# Shaping a minibinder for a cobalt-zinc-cadmium efflux protein

Target sequence: MNKALDEQIATDLWLKTELVQAYEALSAVQNEIGVLRNEILPAARSAFEVTNKGYELGRFSFLEVLDAQRTLFQNQILHVRALANYQRLINEIERLIGRPLNRVLNQRTTNSSVVKDYEE

Starting binder sequence: QDDDRKRRREKERRREEEEYKEELIRAQDRLEIIIIILEELLKQGNVGPETLEEFLEEMEELERVIVFLEFFDDDYLERRRERRRERRR

Predicted complex (target, then binder):
């Protein structure tokens, strides 16, 4: 009658595997959000601003403004999708462990001291 | 006679370009608003999964519309003008 113990061991291993995979995916999404927020979006926003000013001054065509704006939108969309993926992964981990996680990944401001939100 | 025809074709081309640019700008403005809403909702972390999916689907649809309009801005208008010239000849 050790069948129940074998099933418990298999369930525990499966859960640990799922949690490891979820945390690895979460770490990758956190890195993606960081790169988008701190490097890609500022560069794309600056490029659009420069191009838009050049258009106003007659240096750039309308098509060049559209290309810069498309690049900015594409990266903004990637940022939103990464934020949505982060939320999905947090929800999955919370379901697997049966309790809430602290949701502190929020780097919208340049002052990280202002972003101290929750200890839960 | 020929001058009037040339002016009418030019007026149609300019109207088509204006309509296309207006449609593109409206789609871009709408997408910008959706992105701002989504960023705020996701920052708060209290959006339901169905509501989030609905906003993401709308964002994706607007992206496709904008890509379509941008991809065909010059090529689409030129092909449309060629078809109109062929139908009149």
């Amino acid at each position: 009658m050790n069948k129940a113990l074998d099933e418990q061991i298999a369930t525990d291993l499966w859960l640990k595997t799922e949690l490891v995979q979820a945390y690895e995916a979460l770490s990758a999404v956190q890195n993606e959000i960081g790169v988008l927020r701190n490097e890609i979006l500022p560069a794309a926003r600056s490029a659009f601003e420069v191009t838009n000013k050049g258009y106003e001054l007659g240096r750039f065509s309308f098509l060049e403004v559209l290309d810069a704006q498309r690049t900015l939108f594409q990266n903004q969309i990637l940022h939103v999708r990464a934020l949505a993926n982060y939320q999905r992964l947090i929800n999955e981990i919370e379901r697997l462990i049966g309790r809430p996680l602290n949701r502190v990944l929020n780097q919208r401001t340049t002052n990280s001291s202002v972003v101290k939100d929750y200890e839960e | 006679q020929d001058d009037d025809r040339k002016r009418r074709r030019e007026k149609e081309r300019r109207r088509e370009e204006e309509e296309y640019k207006e449609e593109l700008i409206r789609a871009q403005d709408r997408l910008e608003i959706i992105i701002i809403i989504l960023e705020e909702l996701l920052k708060q972390g209290n959006v339901g999964p169905e509501t989030l999916e609905e906003f993401l689907e709308e964002m994706e649809e607007l992206e496709r519309v904008i890509v379509f309009l941008e991809f065909f801005d010059d090529d689409y208008l030129e092909r449309r003008r060629e078809r109109r010239r062929e139908r009149r000849r």

The target is an outer membrane protein of a cobalt-zinc-cadmium efflux system from Betaproteobacteria, possibly a single domain of it. The site is mostly helical. It offers a long hydrophobic strip, formed by target F62, L66, F73, I77, V80, L83 and A84, with polar and charged residues such as Q69, R70, Q76, H79 and R81 alongside.

The 89-residue binder lays two helices on this strip. In its first helix, L24, L31, I35, L38 and L42 make nonpolar contacts, while Q28 and E39 form hydrogen bonds. In its second, M59 rests on the strip, and E63 and E70 pair with target arginines.

All structures and binding outcomes here come from computation, and none has been measured. Each candidate is made from the running best, initially the starting binder, and compared with it. Changes are always in the binder, and target residues are identified as such.

## The edge near target R81 and L83

Candidate 1. What does L42Y do near the end of the first helix?

Result: Predicted affinity is lower with L42Y, so the starting binder remains the running best. L42 sits against target L83 and A84, whereas the tyrosine variant cannot be placed reliably on the target. A larger ring with a polar tip may fit this small nonpolar patch poorly.

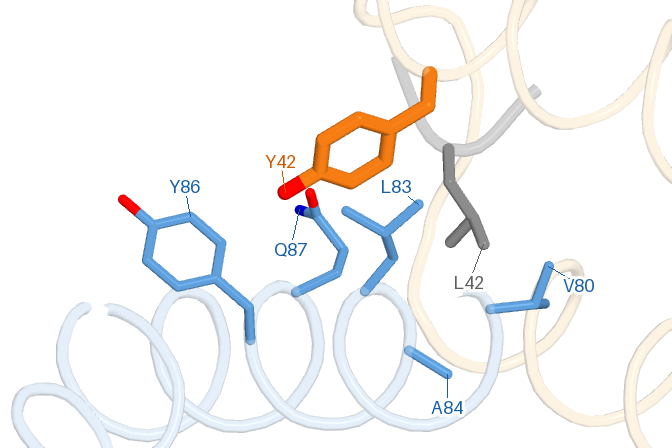
L42Y near target V80, L83, A84, Y86 and Q87, with the old side chain gray, the new one orange and target residues blue. The close-ups each come from a single predicted structure, whose polar contacts are dashed; the discussion ignores those that don't recur across predictions.

Candidate 2. How does E60K, a charge reversal in the second helix, fare?

Result: E60K is predicted to be deleterious and is dropped. E60 only grazes target R81, and the lysine variant has no dependable bound structure. One plausible reading is that glutamate complements the arginine's charge even at a distance, while lysine repels it.

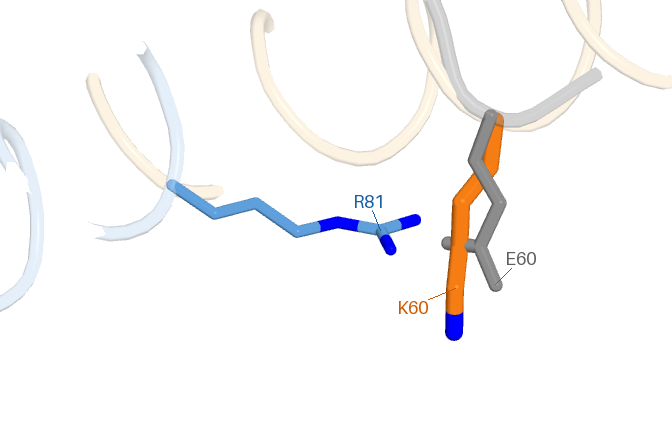
E60K beside target R81.

Candidate 3. What follows from K43E, a charge reversal in the first helix?

Result: The modelled interaction gets stronger, and K43E enters the running best. K43 has no lasting contact with the target. E43 forms a salt bridge with target R37 and leans against target L83 as the binder shifts position. An acidic side chain probably suits this basic edge better than another positive charge.

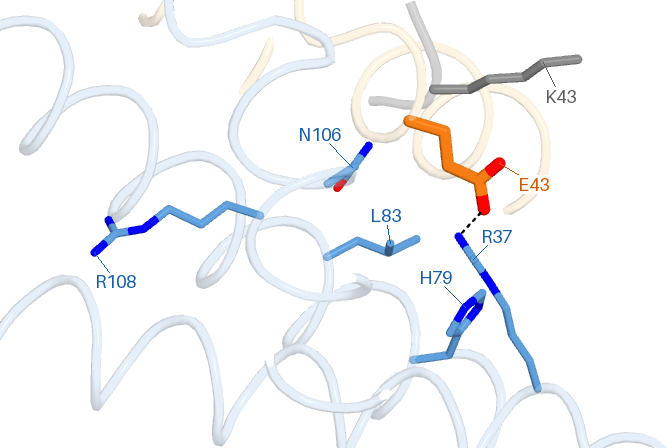
K43E with target R37, H79, L83, N106 and R108.

Candidate 4. What happens with I35L+E39R+L56N, spread over both helices?

Result: This candidate is predicted to bind far worse and is set aside. In a shifted arrangement, L35 meets target H79 and V80, where I35 meets target Q76. R39 loses the glutamate's hydrogen bond to target H79 and only skims that residue and target R37. Position 56 trades light contact with target V80 and A84 for light contact with target R81.

The salt bridge from E43 also disappears, although E17 and Y20 gain contacts around target F62. Placing an arginine near target R37 may be costly, but any of the three changes could contribute.

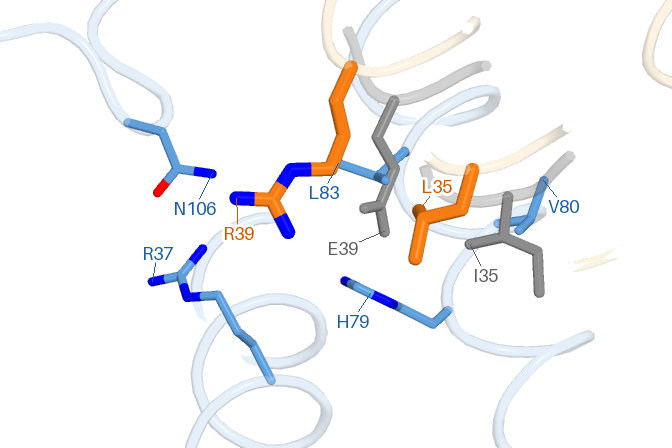
I35L and E39R near target R37, H79, V80 and L83, with the old binder overlaid on the new pose.

## The connecting loop and the second helix

Candidate 5. What is the effect of N46R in the loop between the helices?

Result: N46R is predicted to be neutral and is not kept. N46 has no regular partner, while R46 reaches target D117 to form a salt bridge, and the binder moves. That aspartate lies near the end of the target chain, where an exposed charge pair may be worth little.

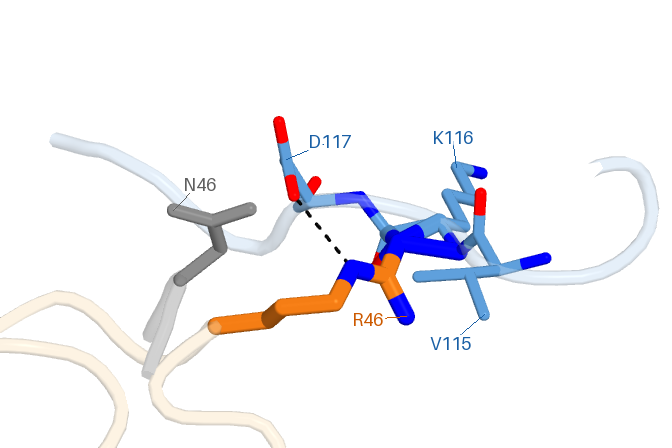
N46R near target V115, K116 and D117, with the old binder overlaid on the new pose.

Candidate 6. And what of G45N, next door in the loop?

Result: Predicted affinity is about the same with G45N, so the running best stands. Glycine makes only fleeting contact with target Q87, and asparagine hydrogen bonds to it. The new bond may simply replace bonds that both amides would otherwise make with water.

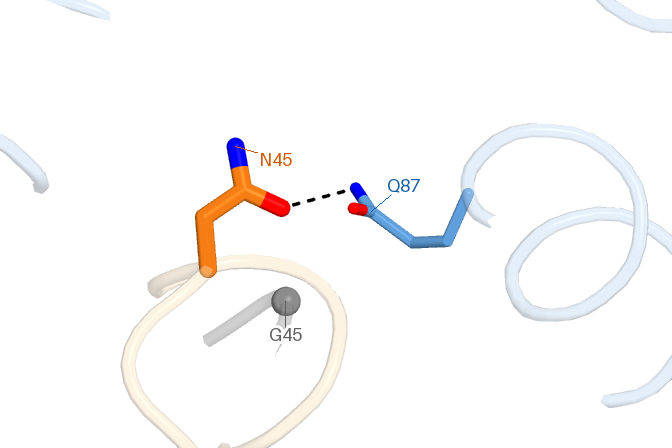
G45N beside target Q87.

Candidate 7. How does the binder respond to Q44T+G45N+I66H?

Result: Predicted affinity is higher, and all three changes join K43E in the running best. Position 44, at the end of the first helix, has no persistent target contact before or after. N45 now lies against target R103 and hydrogen bonds to it. In the second helix, I66 lacks a stable partner, but H66 hydrogen bonds to target Q69 and nestles against target R70 and F73.

The binder also shifts: E17 and K21 gain hydrogen bonds to target Y55 and N52, respectively, while Q28 and L38 lose some packing. Histidine's polar ring seems suited to its mixed surroundings, and G45N alone is predicted to be neutral, but neither point isolates the cause.

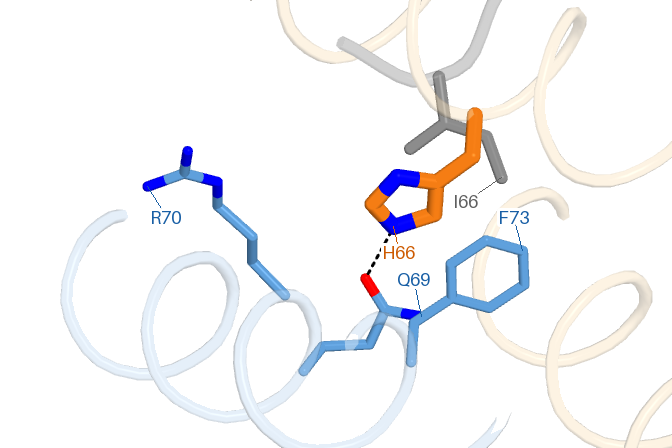
I66H with target Q69, R70 and F73.

Candidate 8. What does L56E do in the second helix?

Result: The modelled interaction gets much weaker, and L56E is discarded. In the running best, L56 covers target A84, whereas E56 finds no consistent partner. Contacts also rearrange elsewhere, with I25 leaving target F48. A carboxylate is probably a poor match for the alanine's methyl group, which offers nothing to offset its charge.

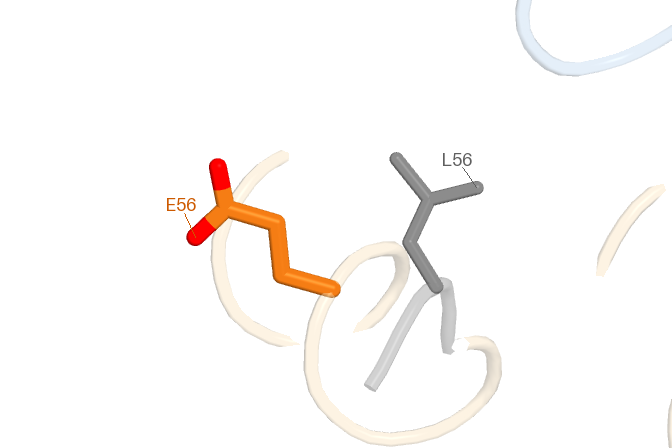
L56E with the old binder overlaid on the new pose and no target residue close enough to be drawn.

Candidate 9. What comes of E63M, further along that helix?

Result: E63M is predicted to be strongly deleterious, so glutamate stays. E63 both touches target I77 and forms a salt bridge with target R81. Methionine contacts the same residues but cannot pair with the charge. The hydrogen bond from H66 to target Q69 is lost too, and Q28 switches to that residue's backbone. Packing alone apparently cannot replace these polar interactions.

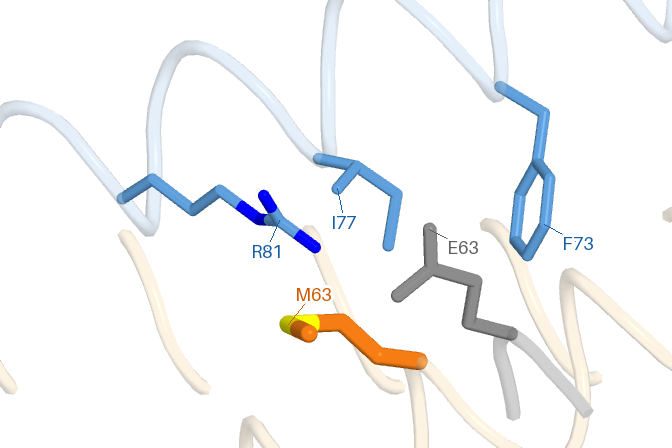
E63M with target F73, I77 and R81.

## Along the hydrophobic strip

Candidate 10. How does L38F in the first helix compare?

Result: The modelled interaction is essentially unchanged, and L38F is not carried forward. L38 contacts target L83, while the phenyl ring spreads across target V80, L83 and A84. There appears to be room for a larger hydrophobic group, though the contacts do not explain why wider coverage brings no gain.

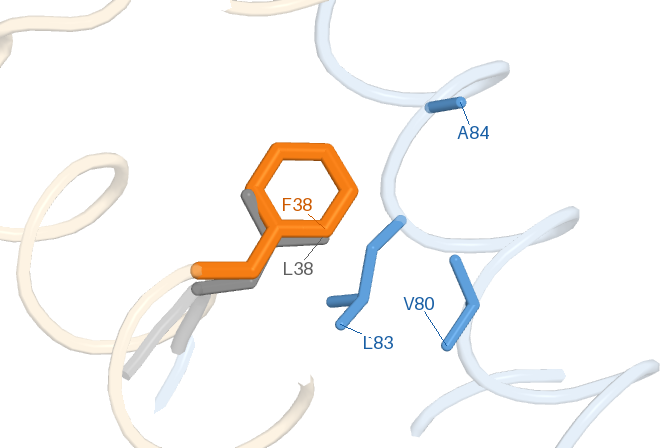
L38F with target V80, L83 and A84.

Candidate 11. What is the outcome of L24V+Q28L+I35L, all in the first helix?

Result: Predicted affinity is far lower, leaving the running best as it is. L24 makes a backbone hydrogen bond to target Q69, but V24 lies against target F62 instead. L28 still touches target Q69, though its side chain cannot make the glutamine's hydrogen bond. L35 keeps target Q76 and V80 while exchanging target H79 for F73 and I77.

As the binder moves, E17 and K21 lose their hydrogen bonds to target Y55 and N52. These polar contacts may hold the helix in register, but the three changes cannot be judged separately.

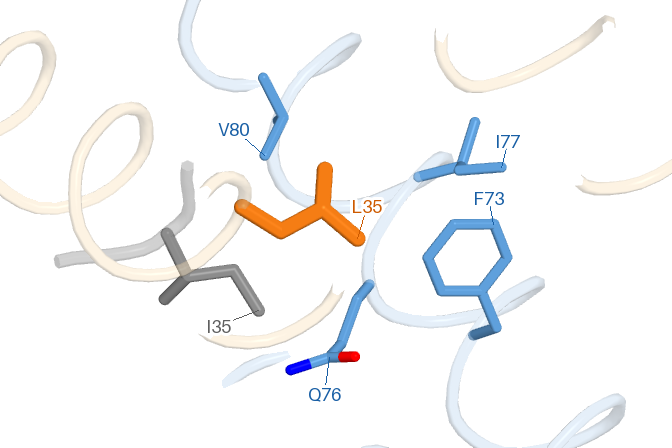
I35L near target F73, Q76, I77 and V80, with the old binder overlaid on the new pose.

Candidate 12. What does L31S do at the centre of the interface?

Result: The L31S variant is predicted to bind worse, so leucine remains. L31 fits against target F73, Q76 and I77. Serine still touches target F73 and adds a hydrogen bond to target Q76, but no longer reaches target I77. The new bond probably fails to repay the lost hydrophobic burial.

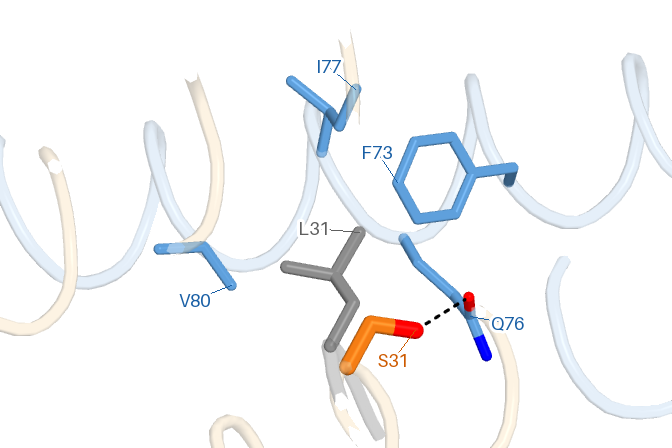
L31S with target F73, Q76, I77 and V80.

Candidate 13. How does M59Y in the second helix turn out?

Result: Predicted affinity is much lower with M59Y, and it is not adopted. M59 lies across target I77, V80 and R81, while the tyrosine variant yields no trustworthy bound arrangement. A flexible methionine can probably follow this surface in a way that a rigid, wider ring cannot.

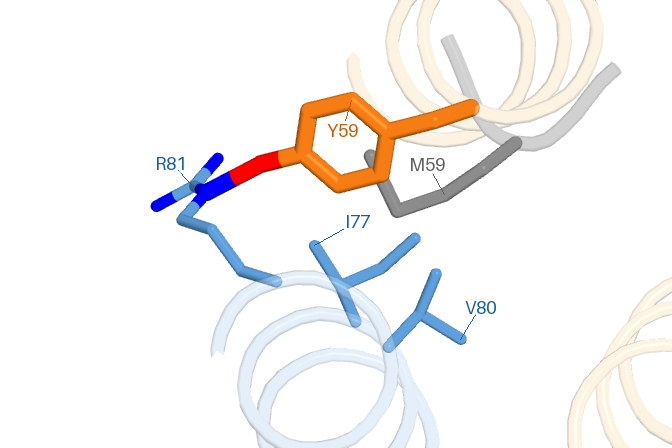
M59Y with target I77, V80 and R81.

Candidate 14. What happens when A27K+E39A+H66Y are combined?

Result: The modelled interaction gets far weaker, and none of the three is kept. In the running best, A27 brushes target F73, E39 pairs with target R37 and hydrogen bonds to target H79, and H66 engages target Q69, R70 and F73. The variant's placement is too uncertain to read new contacts. Lost polar bonds or crowding near target F73 could each contribute.

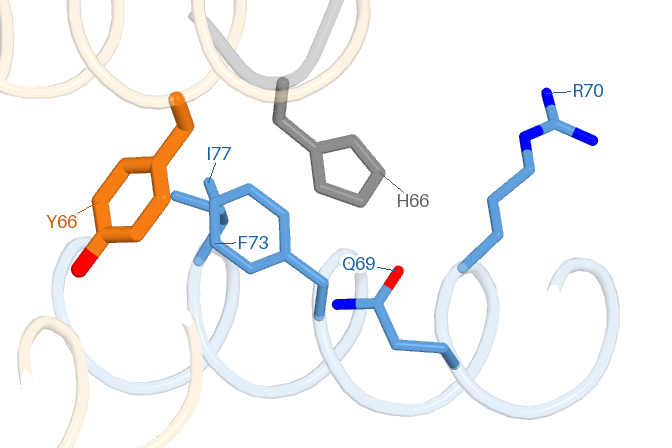
H66Y near target Q69, R70, F73 and I77, with the variant overlaid on the earlier design's pose.

## Target Q87 and the adjoining strip

Candidate 15. What is the effect of V47L in the connecting loop?

Result: V47L is predicted to be beneficial and becomes part of the running best. Valine and leucine both rest on target Q87, so the direct contact does not explain the gain. Elsewhere, L42 picks up target Y86, and R14 hydrogen bonds to target Y55. The longer side chain may subtly adjust how the binder sits.

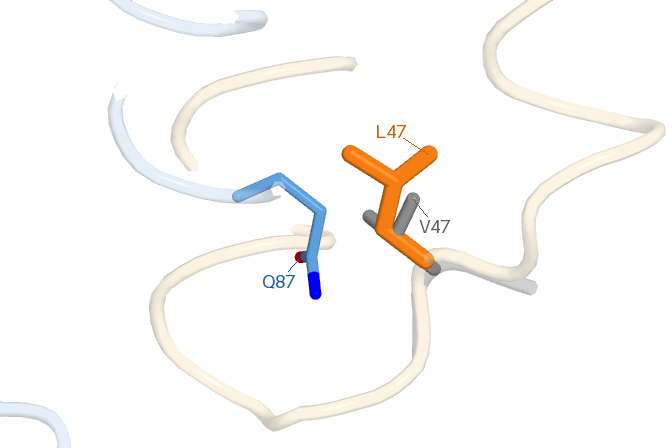
V47L beside target Q87.

Candidate 16. How does L24M+L31Y+L42Y along the first helix fare?

Result: This combination is predicted to bind much worse, and the leucines stay. L24 makes a backbone hydrogen bond to target Q69, L31 covers target F73, Q76 and I77, and L42 sits among target L83, Y86, Q87 and L105. No reliable complex emerges for the variant. The tyrosines may overfill these sites, consistent with L42Y alone in the starting binder, but each change's share is unknown.

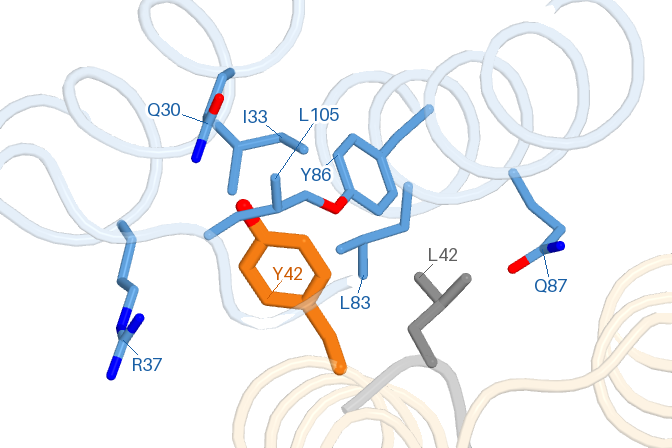
L42Y with nearby target residues including R37, L83, Y86, Q87 and L105.

## The whole interface

The overall best is candidate 15, which carries K43E+Q44T+G45N+V47L+I66H. It is predicted to bind far better than the starting binder, and its interface is modelled with confidence.

Final binder sequence: QDDDRKRRREKERRREEEEYKEELIRAQDRLEIIIIILEELLETNNLGPETLEEFLEEMEELERVHVFLEFFDDDYLERRRERRRERRR

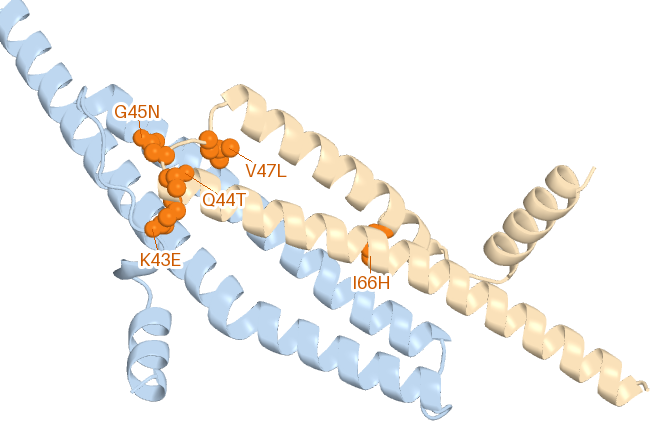
The final complex, with the target pale blue, the binder pale orange and side chains that differ from the start as orange spheres.

The predictions favor a core of nonaromatic hydrophobic side chains, with binder L31, I35, L38, L42, L56 and M59 covering the target from F73 to Q87, and leucine at loop position 47. At the other end, binder Y20 and F72 cover target F62 and L66, although neither is tested by a change.

Around this core, they favor acidic side chains facing target arginines. The clearest evidence is for binder E63 and E43, though in the final complex it is E39 that pairs with target R37. Binder Q28 and H66 hydrogen bond to target Q69, and binder N45 to target R103, but support for these comes only from combined changes.

The predictions argue against tyrosine at binder positions 42 and 59, serine at 31, glutamate at 56, lysine at 60 and methionine at 63. An added contact at 38, 45 or 46 is not enough by itself. They favor keeping the hydrophobic strip closely covered while preserving the charge pairs and hydrogen bonds along its edges.